# Editing a minibinder against a Sporocytophaga RNA polymerase

The starting design was a helical minibinder of 67 residues, and the model could not seat it reliably anywhere on its target, a Sporocytophaga RNA polymerase sequence that may represent a single domain. Nothing here was measured: every structure and outcome came from structure prediction.

Target: MSNHQTKEEIARELEWIQASRSDPRHFSHIYNKYYRKIFLFIYKRTDNEDLTADLTSHVFLQALVNIKKYEFKGLPFSAFLFRIATNEVNLYYRKTKSVRSINIEEADILELKEELHLDKTENIEDGMLKAMENLNEKEMQMIELRFFDQKSFKEVGYILGITENNAKVKIYRILDKLREILNQRFKA

Starting binder: NKELEKLLKTALETLELEMDALSELEKTADGDDKELIKRNKKRIKKNYEKLKKEYEKVKEENEEEEQ

The predicted pose of the binder on its target:
């Protein structure tokens, strides 16, 4: 499923959002479109069904309560939902002092392999996972959003509360860091 | 207070919308996804019942303060 929206899809969502400000029942369109995406986003980061269900419900509650604060500035409403979801996951780990984790799939590794333009990739899965252990939490979140969740640099910036250019620069630095670690690992 | 009552009412409405969305998703879900959806619906129903009790309590308290 693509993370990109057409201009027509964005316009339709704005109509639903505007209607929802006066009648919450119009928010059902947003639920139907985004519930599964938000649930899976959170589940990937918690690996806990009960917690994910609670956080997902809270995301949509927060979105509806704060719907007047949403302004379209070239980003789809989903970016607003993912910003809330990211904040809820971060708050959970901060409050419980639990070790942050993410379920990394083979497709995620392959996406990063392609972005890094690696020539030789034997045992890439183990090598990539170990290289990513060198990333701090913020660096890891940027990689997750950009490459595992396929968010644009603008969306990553919005979700994390930084500029698009700052997100872009930092993500390229992270890729250079990973590339260097992996090249050292695979040299022969 | 009145802000707490409004928040609880919005949360109940949100859970109702969530239940409706899950029911729609269930119609087209396959085996494992369908069972996941059923479990989540059961959990939401339980949370709804708890929250409804809280809402009614706060609403009653606010009505007493207004008289």
């Amino acid at each position: 499923m693509s993370n990109h929206q057409t201009k027509e899809e964005i316009a339709r969502e704005l109509e639903w959002i505007q209607a929802s400000r006066s009648d919450p029942r119009h928010f059902s369109h947003i639920y139907n479109k985004y519930y599964r995406k938000i649930f899976l986003f959170i589940y990937k980061r918690t690996d806990n069904e009960d917690l994910t269900a609670d956080l997902t419900s809270h995301v949509f509650l927060q979105a509806l309560v704060n719907i007047k604060k949403y302004e379209f500035k070239g980003l789809p409403f989903s970016a607003f939902l993912f910003r809330i979801a990211t904040n809820e996951v971060n708050l959970y780990y901060r409050k419980t002092k639990s070790v942050r984790s993410i379920n990394i799939e083979e497709a995620d590794i392959l996406e990063l392999k392609e972005e890094l333009h690696l020539d030789k990739t034997e045992n890439i899965e183990d090598g990539m996972l170990k290289a990513m252990e060198n990333l701090n939490e913020k660096e890891m979140q940027m990689i997750e959003l950009r490459f595992f969740d396929q968010k644009s640099f603008k969306e990553v910036g919005y979700i994390l509360g930084i500029t698009e250019n700052n997100a872009k620069v930092k993500i390229y630095r992270i890729l250079d860091k990973l590339r260097e670690i992996l090249n050292q690992r695979f040299k022969a | 207070n009145k802000e707490l009552e409004k928040l609880l009412k919005t949360a109940l409405e949100t859970l109702e919308l969530e239940m409706d969305a899950l029911s729609e998703l269930e119609k087209t879900a396959d085996g494992d996804d369908k069972e996941l959806i059923k479990r989540n619906k059961k959990r939401i129903k339980k949370n709804y019942e708890k929250l409804k009790k809280e809402y009614e309590k706060v609403k009653e308290e606010n009505e007493e303060e207004e008289q």

Each variant was built on the best design so far, called the baseline, and compared with it. Edits always refer to binder residues.

## 1. T10M, E18V and R39E

Together, T10M, E18V and R39E were predicted to be unfavorable for binding. The first two made helix 1 more hydrophobic, and the third reversed a charge on helix 2. Neither design docked convincingly, so contacts could not explain the decline. The starting design remained the baseline.

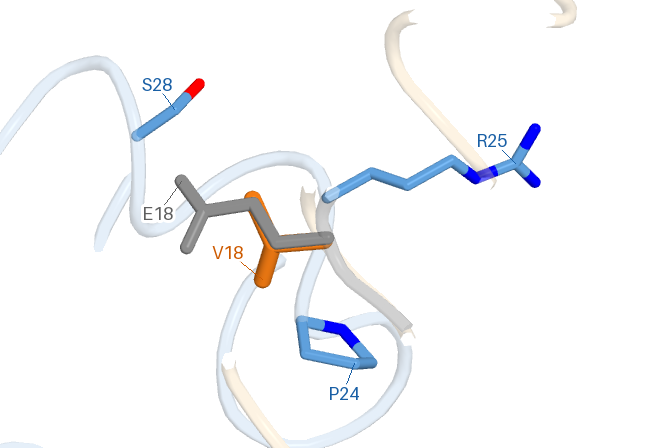
E18V near target P24, R25 and S28, with the old binder laid onto the new pose (old side chain gray, new one orange, target residues blue). Dashes in these pictures mark polar contacts in a single prediction; the text goes by what most predictions agree on, which may be fewer bonds.

## 2. K46R

Carrying K46R, the binder was expected to attach about as firmly as before. This helix 2 edit preserved the positive charge, and the arginine found no lasting partner on the target. It was not kept.

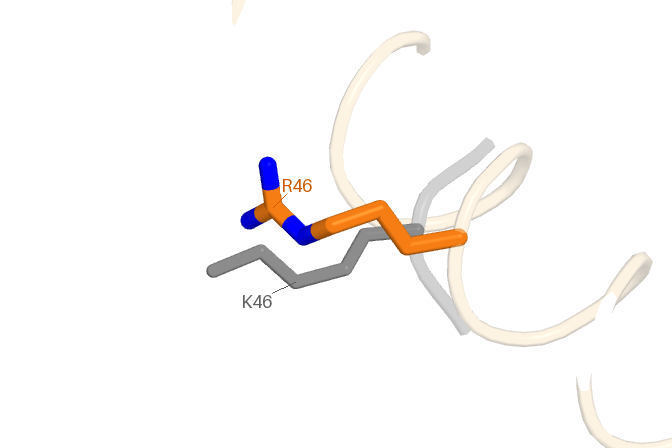
K46R, with no target residue close enough to be drawn.

## 3. T14I, L22M and R43I

The variant with T14I, L22M and R43I was scored against the baseline, and its predicted binding was judged worse. Despite added hydrophobic surface on both helices, its placement stayed uncertain, leaving no contacts to interpret. All three edits were dropped.

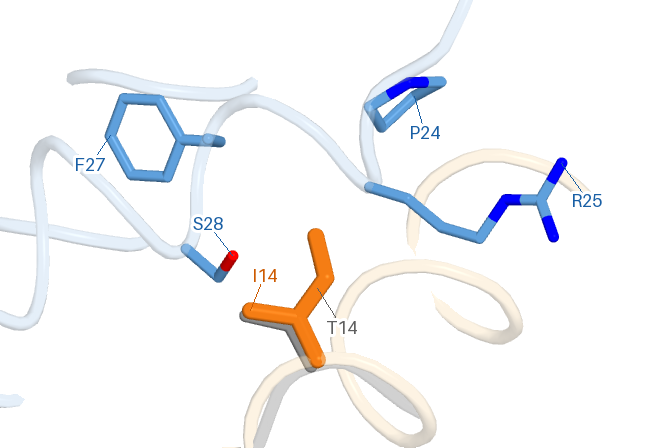
T14I near target P24, R25, F27 and S28, with the old binder laid onto the new pose.

## 4. L25W

L25W was predicted to be highly favorable for binding. With leucine at this helix 1 position, the binder had lacked a settled pose; the tryptophan now lay against target Y35, R36, F39 and L40. A broad indole ring suits aromatic and aliphatic neighbors, including the long stem of an arginine, so it probably supplied an anchor. This variant became the baseline.

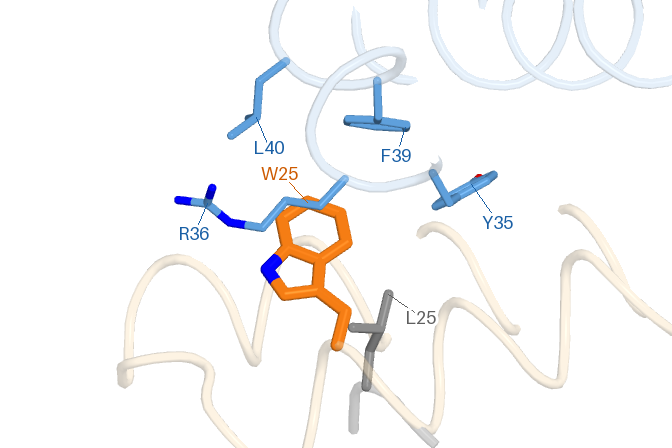
L25W beside target Y35, R36, F39 and L40.

## 5. T14A and E24N

With T14A and E24N, the binder was expected to hold the target more firmly. Both lay on helix 1. Alanine lost the threonine's contact with target L61 but kept the backbone hydrogen bond to target Y31, while asparagine, like the glutamate before it, only grazed target N32.

The contacts offered no clear explanation. Alanine favors helices and asparagine removed a negative charge, but neither effect was isolated. Both edits were carried forward.

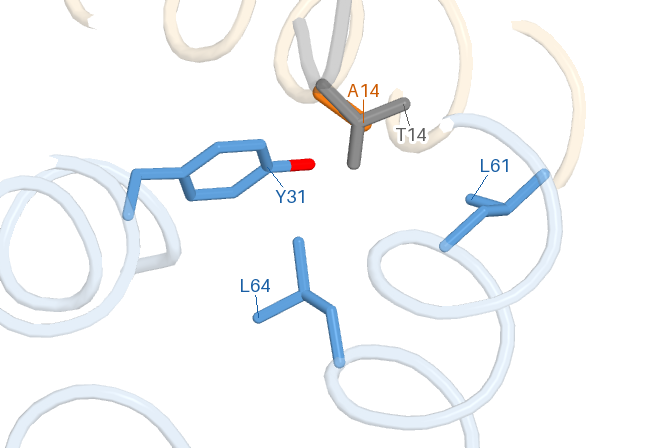
T14A near target Y31, L61 and L64.

## 6. R43M

The R43M variant was judged worse than the baseline in predicted binding. On helix 2, arginine had formed a salt bridge with target D54. Methionine instead rested against target D50 and A53, and binder N40 gained a hydrogen bond to target Y35. In this baseline, those contacts apparently did not make up for removing a positive charge from beside an acidic patch. Arginine stayed.

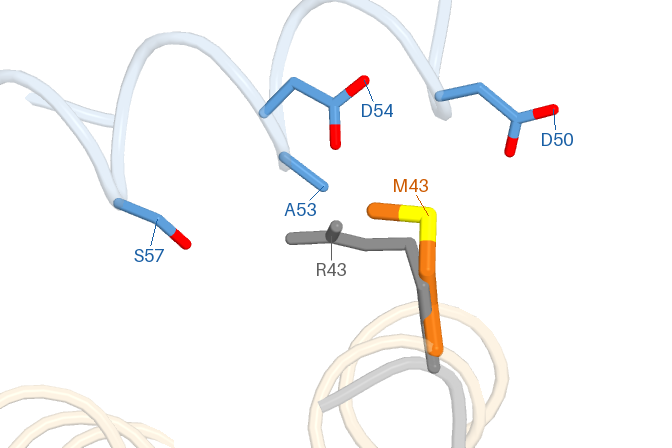
R43M near target D50, A53, D54 and S57.

## 7. L17I, E18K and L36M

The combination of L17I, E18K and L36M was computed to be highly unfavorable for binding, and it was discarded. The binder no longer had a dependable pose. In the baseline, binder L17 had nestled against target F27, S28 and Y31, and binder L36 against target F39 and E49. Binder E18 had touched target Y31 and hydrogen-bonded to target Y35 and S57.

Lysine cannot accept hydrogen bonds from those hydroxyl groups as glutamate can, which made E18K a plausible cause, though the other edits could have contributed.

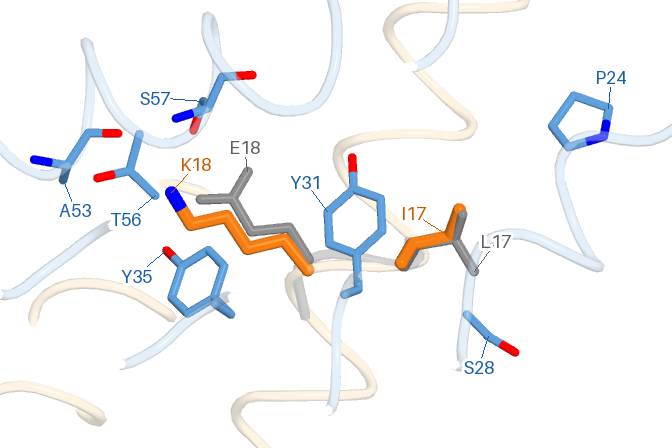
E18K and L17I near target P24, S28, Y31, Y35, A53, T56 and S57, with the variant laid onto the earlier design's pose.

## 8. R43Q

Carrying R43Q, the binder was expected to attach less firmly. Glutamine is polar but uncharged, and it replaced the salt bridge to target D54 with no persistent contact. As with methionine, this suggested that the charge was useful in this baseline, which went unchanged.

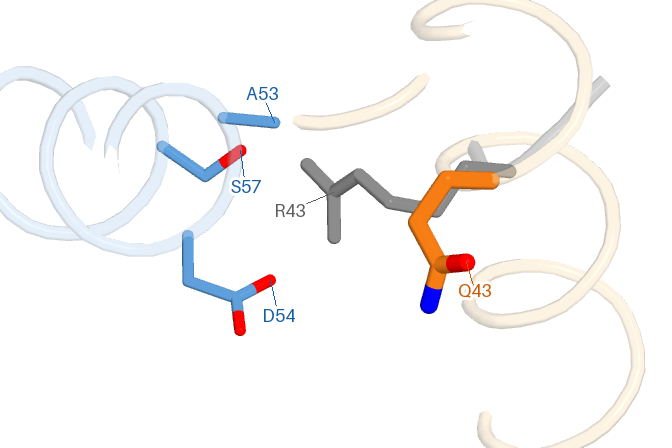
R43Q near target A53, D54 and S57.

## 9. L22W

When the L22W variant was compared with the baseline, its predicted binding was judged about equivalent. Leucine on helix 1 had touched target Y35; tryptophan kept that contact, added a hydrogen bond to it and reached target F39. Binder N24 also engaged target N32 more closely, and binder N40 hydrogen-bonded to target E49.

However, binder W25 lost target Y35, binder N40 lost target F39, and the salt bridge from binder R43 to target D54 disappeared. The large ring seemed to rearrange the interface with no net benefit, so leucine was retained.

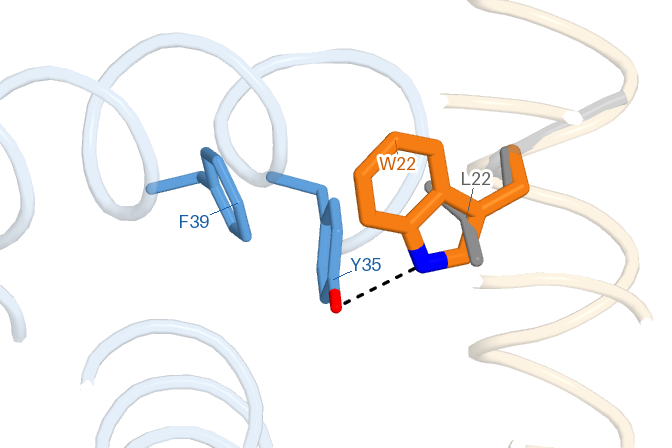
L22W beside target Y35 and F39.

## 10. R39K and N40R

R39K with N40R was predicted to be strongly unfavorable for binding. Both edits lay on helix 2, where lysine failed to maintain the salt bridge from binder R39 to target E49. The new binder R40 left target F39, formed a salt bridge with target D54, and hydrogen-bonded to target S57 and the backbone of A53. Binder A14 also gained contact with target L61.

New polar contacts must repay the cost of shedding water, and these may not have offset what was lost. The blame could not be divided, and neither edit was kept.

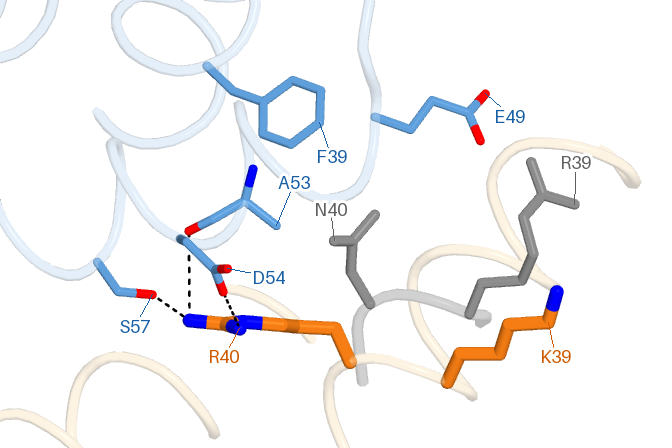
N40R and R39K near target F39, E49, A53, D54 and S57.

## 11. E18K and R39A

With E18K and R39A, the binder was expected to attach far less firmly, and its position on the target became uncertain. The edits removed the glutamate that bonded to target Y35 and S57 and the arginine that paired with target E49. Losing polar links from both helices could explain the result. The baseline stood.

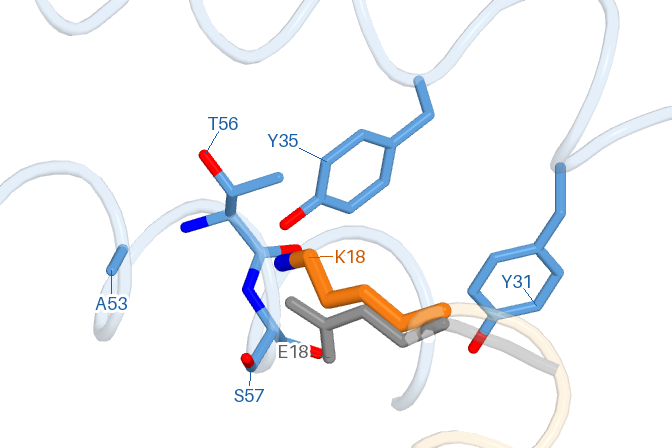
E18K near target Y31, Y35, A53, T56 and S57, with the variant laid onto the earlier design's pose.

## 12. E18K and L22E

The variant with E18K and L22E was judged far worse in predicted binding and was set aside. It too lacked a reliable pose. Besides removing the glutamate at 18, it put a charge where binder L22 had leaned on the ring of target Y35. Every variant containing E18K had now lost its pose, which implicated that edit, although it was never tested alone.

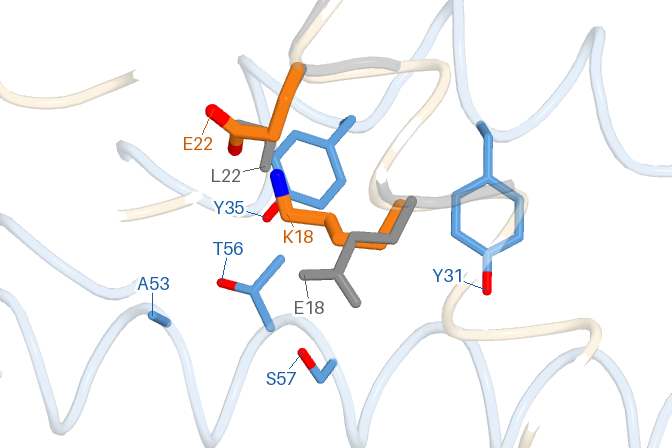
E18K and L22E near target Y31, Y35, A53, T56 and S57, with the variant laid onto the earlier design's pose.

## 13. E13L

E13L was computed to be favorable for binding. Glutamate on helix 1 had touched target P24, whereas leucine contacted both P24 and R25. A proline ring and an arginine stem offer nonpolar surface, which leucine could probably cover without the cost of burying a charge. The edit joined the baseline.

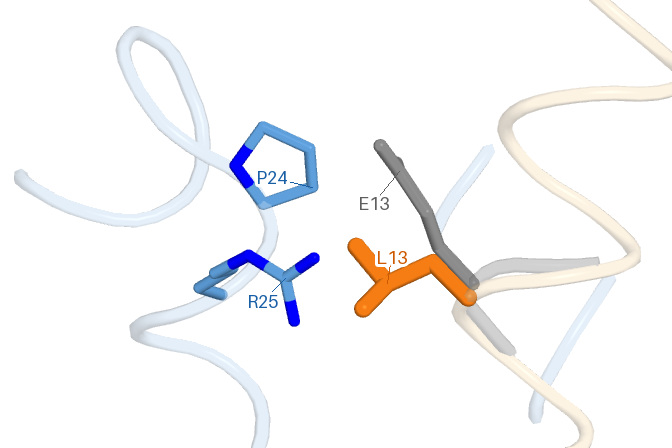
E13L beside target P24 and R25.

## 14. W25N and R39H

Carrying W25N and R39H, the binder was expected to attach less firmly. Tryptophan had spanned target Y35, R36, F39 and L40, but the small asparagine merely brushed Y35 and R36. Histidine traded the salt bridge with target E49 for a hydrogen bond to target D50. Binder D33 gained a salt bridge to target R36, while binder A21 lost target Y35.

Removing the ring probably mattered, given the earlier effect of L25W alone, but the histidine may have shared the cost. Both edits were rejected.

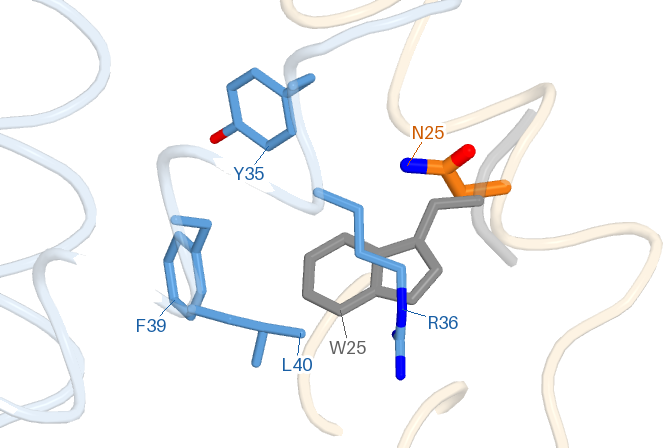
W25N near target Y35, R36, F39 and L40.

## 15. T10L, L36M and N40L

The variant with T10L, L36M and N40L was judged better in predicted binding and became the baseline. On helix 1, threonine had touched target L64, while leucine also reached target P24 and V65. On helix 2, methionine kept the contacts with target F39 and E49 but lost target Y43. Binder L40 met target F39, as the asparagine had.

Better coverage of nonpolar surface was a likely reason, though no single edit could be credited. L36M had also appeared in variant 7, so it was evidently tolerable in different company.

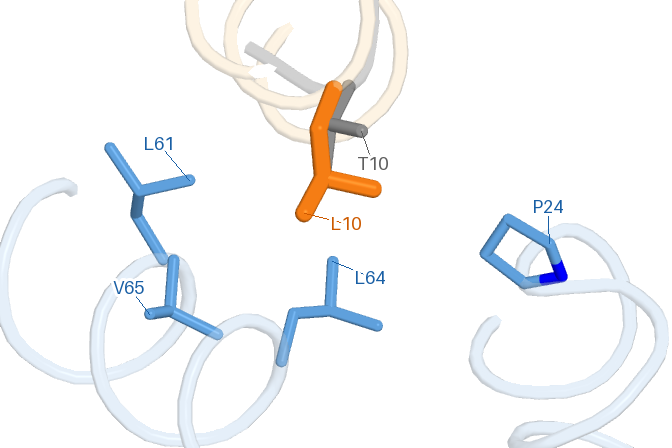
T10L beside target P24, L61, L64 and V65.

## 16. A21L

A21L was predicted to be roughly neutral for binding. Alanine on helix 1 already sat against target Y31 and Y35. Leucine extended to target N32, and binder N47 gained a hydrogen bond to target D54, but binder N24 lost its hydrogen bond to target N32. The gains and the loss may have canceled, and alanine stayed.

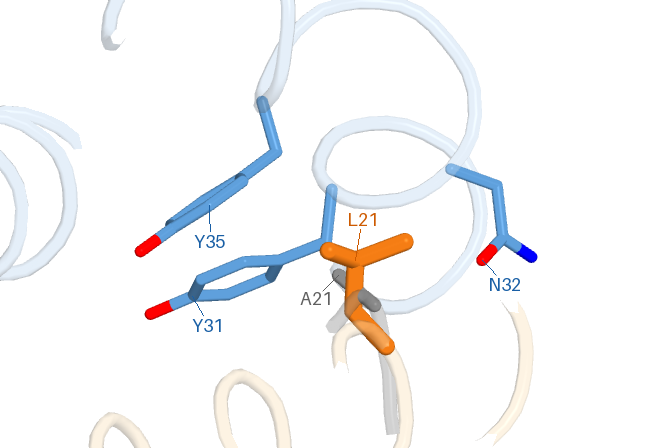
A21L beside target Y31, N32 and Y35.

## 17. R43V

With R43V, the binder was expected to attach about as firmly as the baseline, and the edit was not adopted. Arginine had formed salt bridges with target D50 and D54, whereas valine made no consistent contact. The contacts did not explain why this cost so little when R43M and R43Q had fared worse. The baseline's newer nonpolar contacts may have made the charge less necessary.

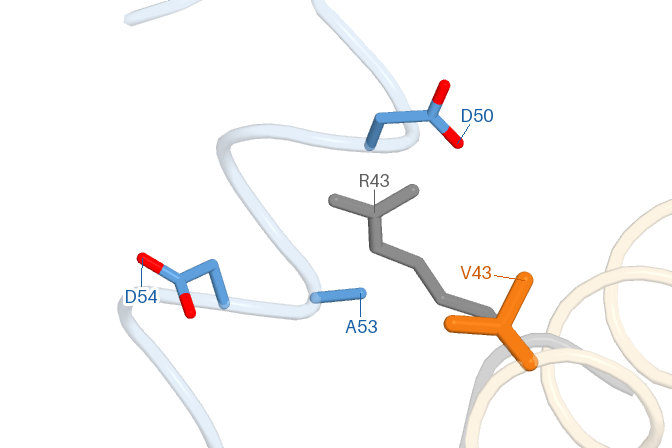
R43V near target D50, A53 and D54.

## The final design and what the target favors

The best design was variant 15, carrying T10L, E13L, T14A, E24N, L25W, L36M and N40L. It had a confidently modelled interface and far better predicted binding than the start.

Final binder: NKELEKLLKLALLALELEMDALSNWEKTADGDDKEMIKRLKKRIKKNYEKLKKEYEKVKEENEEEEQ

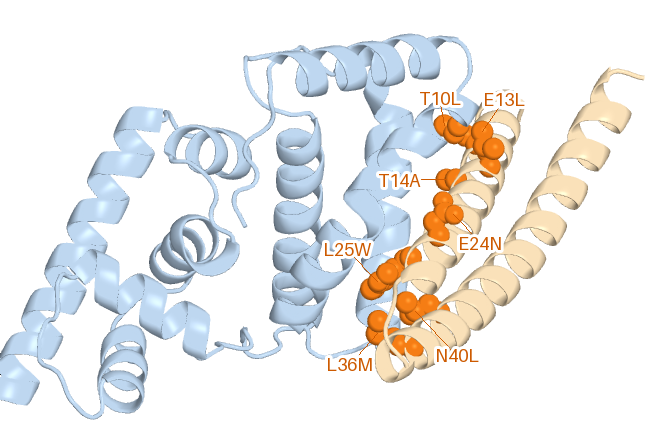
The final complex, with the target pale blue, the binder pale orange and side chains that differ from the start as orange spheres.

The predictions favored a largely nonpolar face on binder helix 1. Its best-supported features were a large aromatic at 25, against target Y35, R36 and F39, and leucine at 13, against target P24 and R25. Binder L10, A11 and L17 covered the stretch containing target P24, F27, Y31, L61, L64 and V65. Alanine sufficed at 14 and 21, and extra bulk at 21 or 22 brought no predicted gain. On helix 2, binder M36 and L40 offered nonpolar surface to target F39.

Among polar residues, the predictions favored glutamate at 18, bonded to target Y35 and S57, and arginine at 39, paired with target E49. Every variant that replaced either fared worse, though always alongside other edits. Binder N24 bonded to target N32, while the value of binder R43 beside target D50 and D54 appeared to depend on the rest of the design.

The changes to avoid, by these predictions, were lysine at 18, a small polar residue at 25, and giving up the arginine at 39, even in exchange for new polar contacts nearby.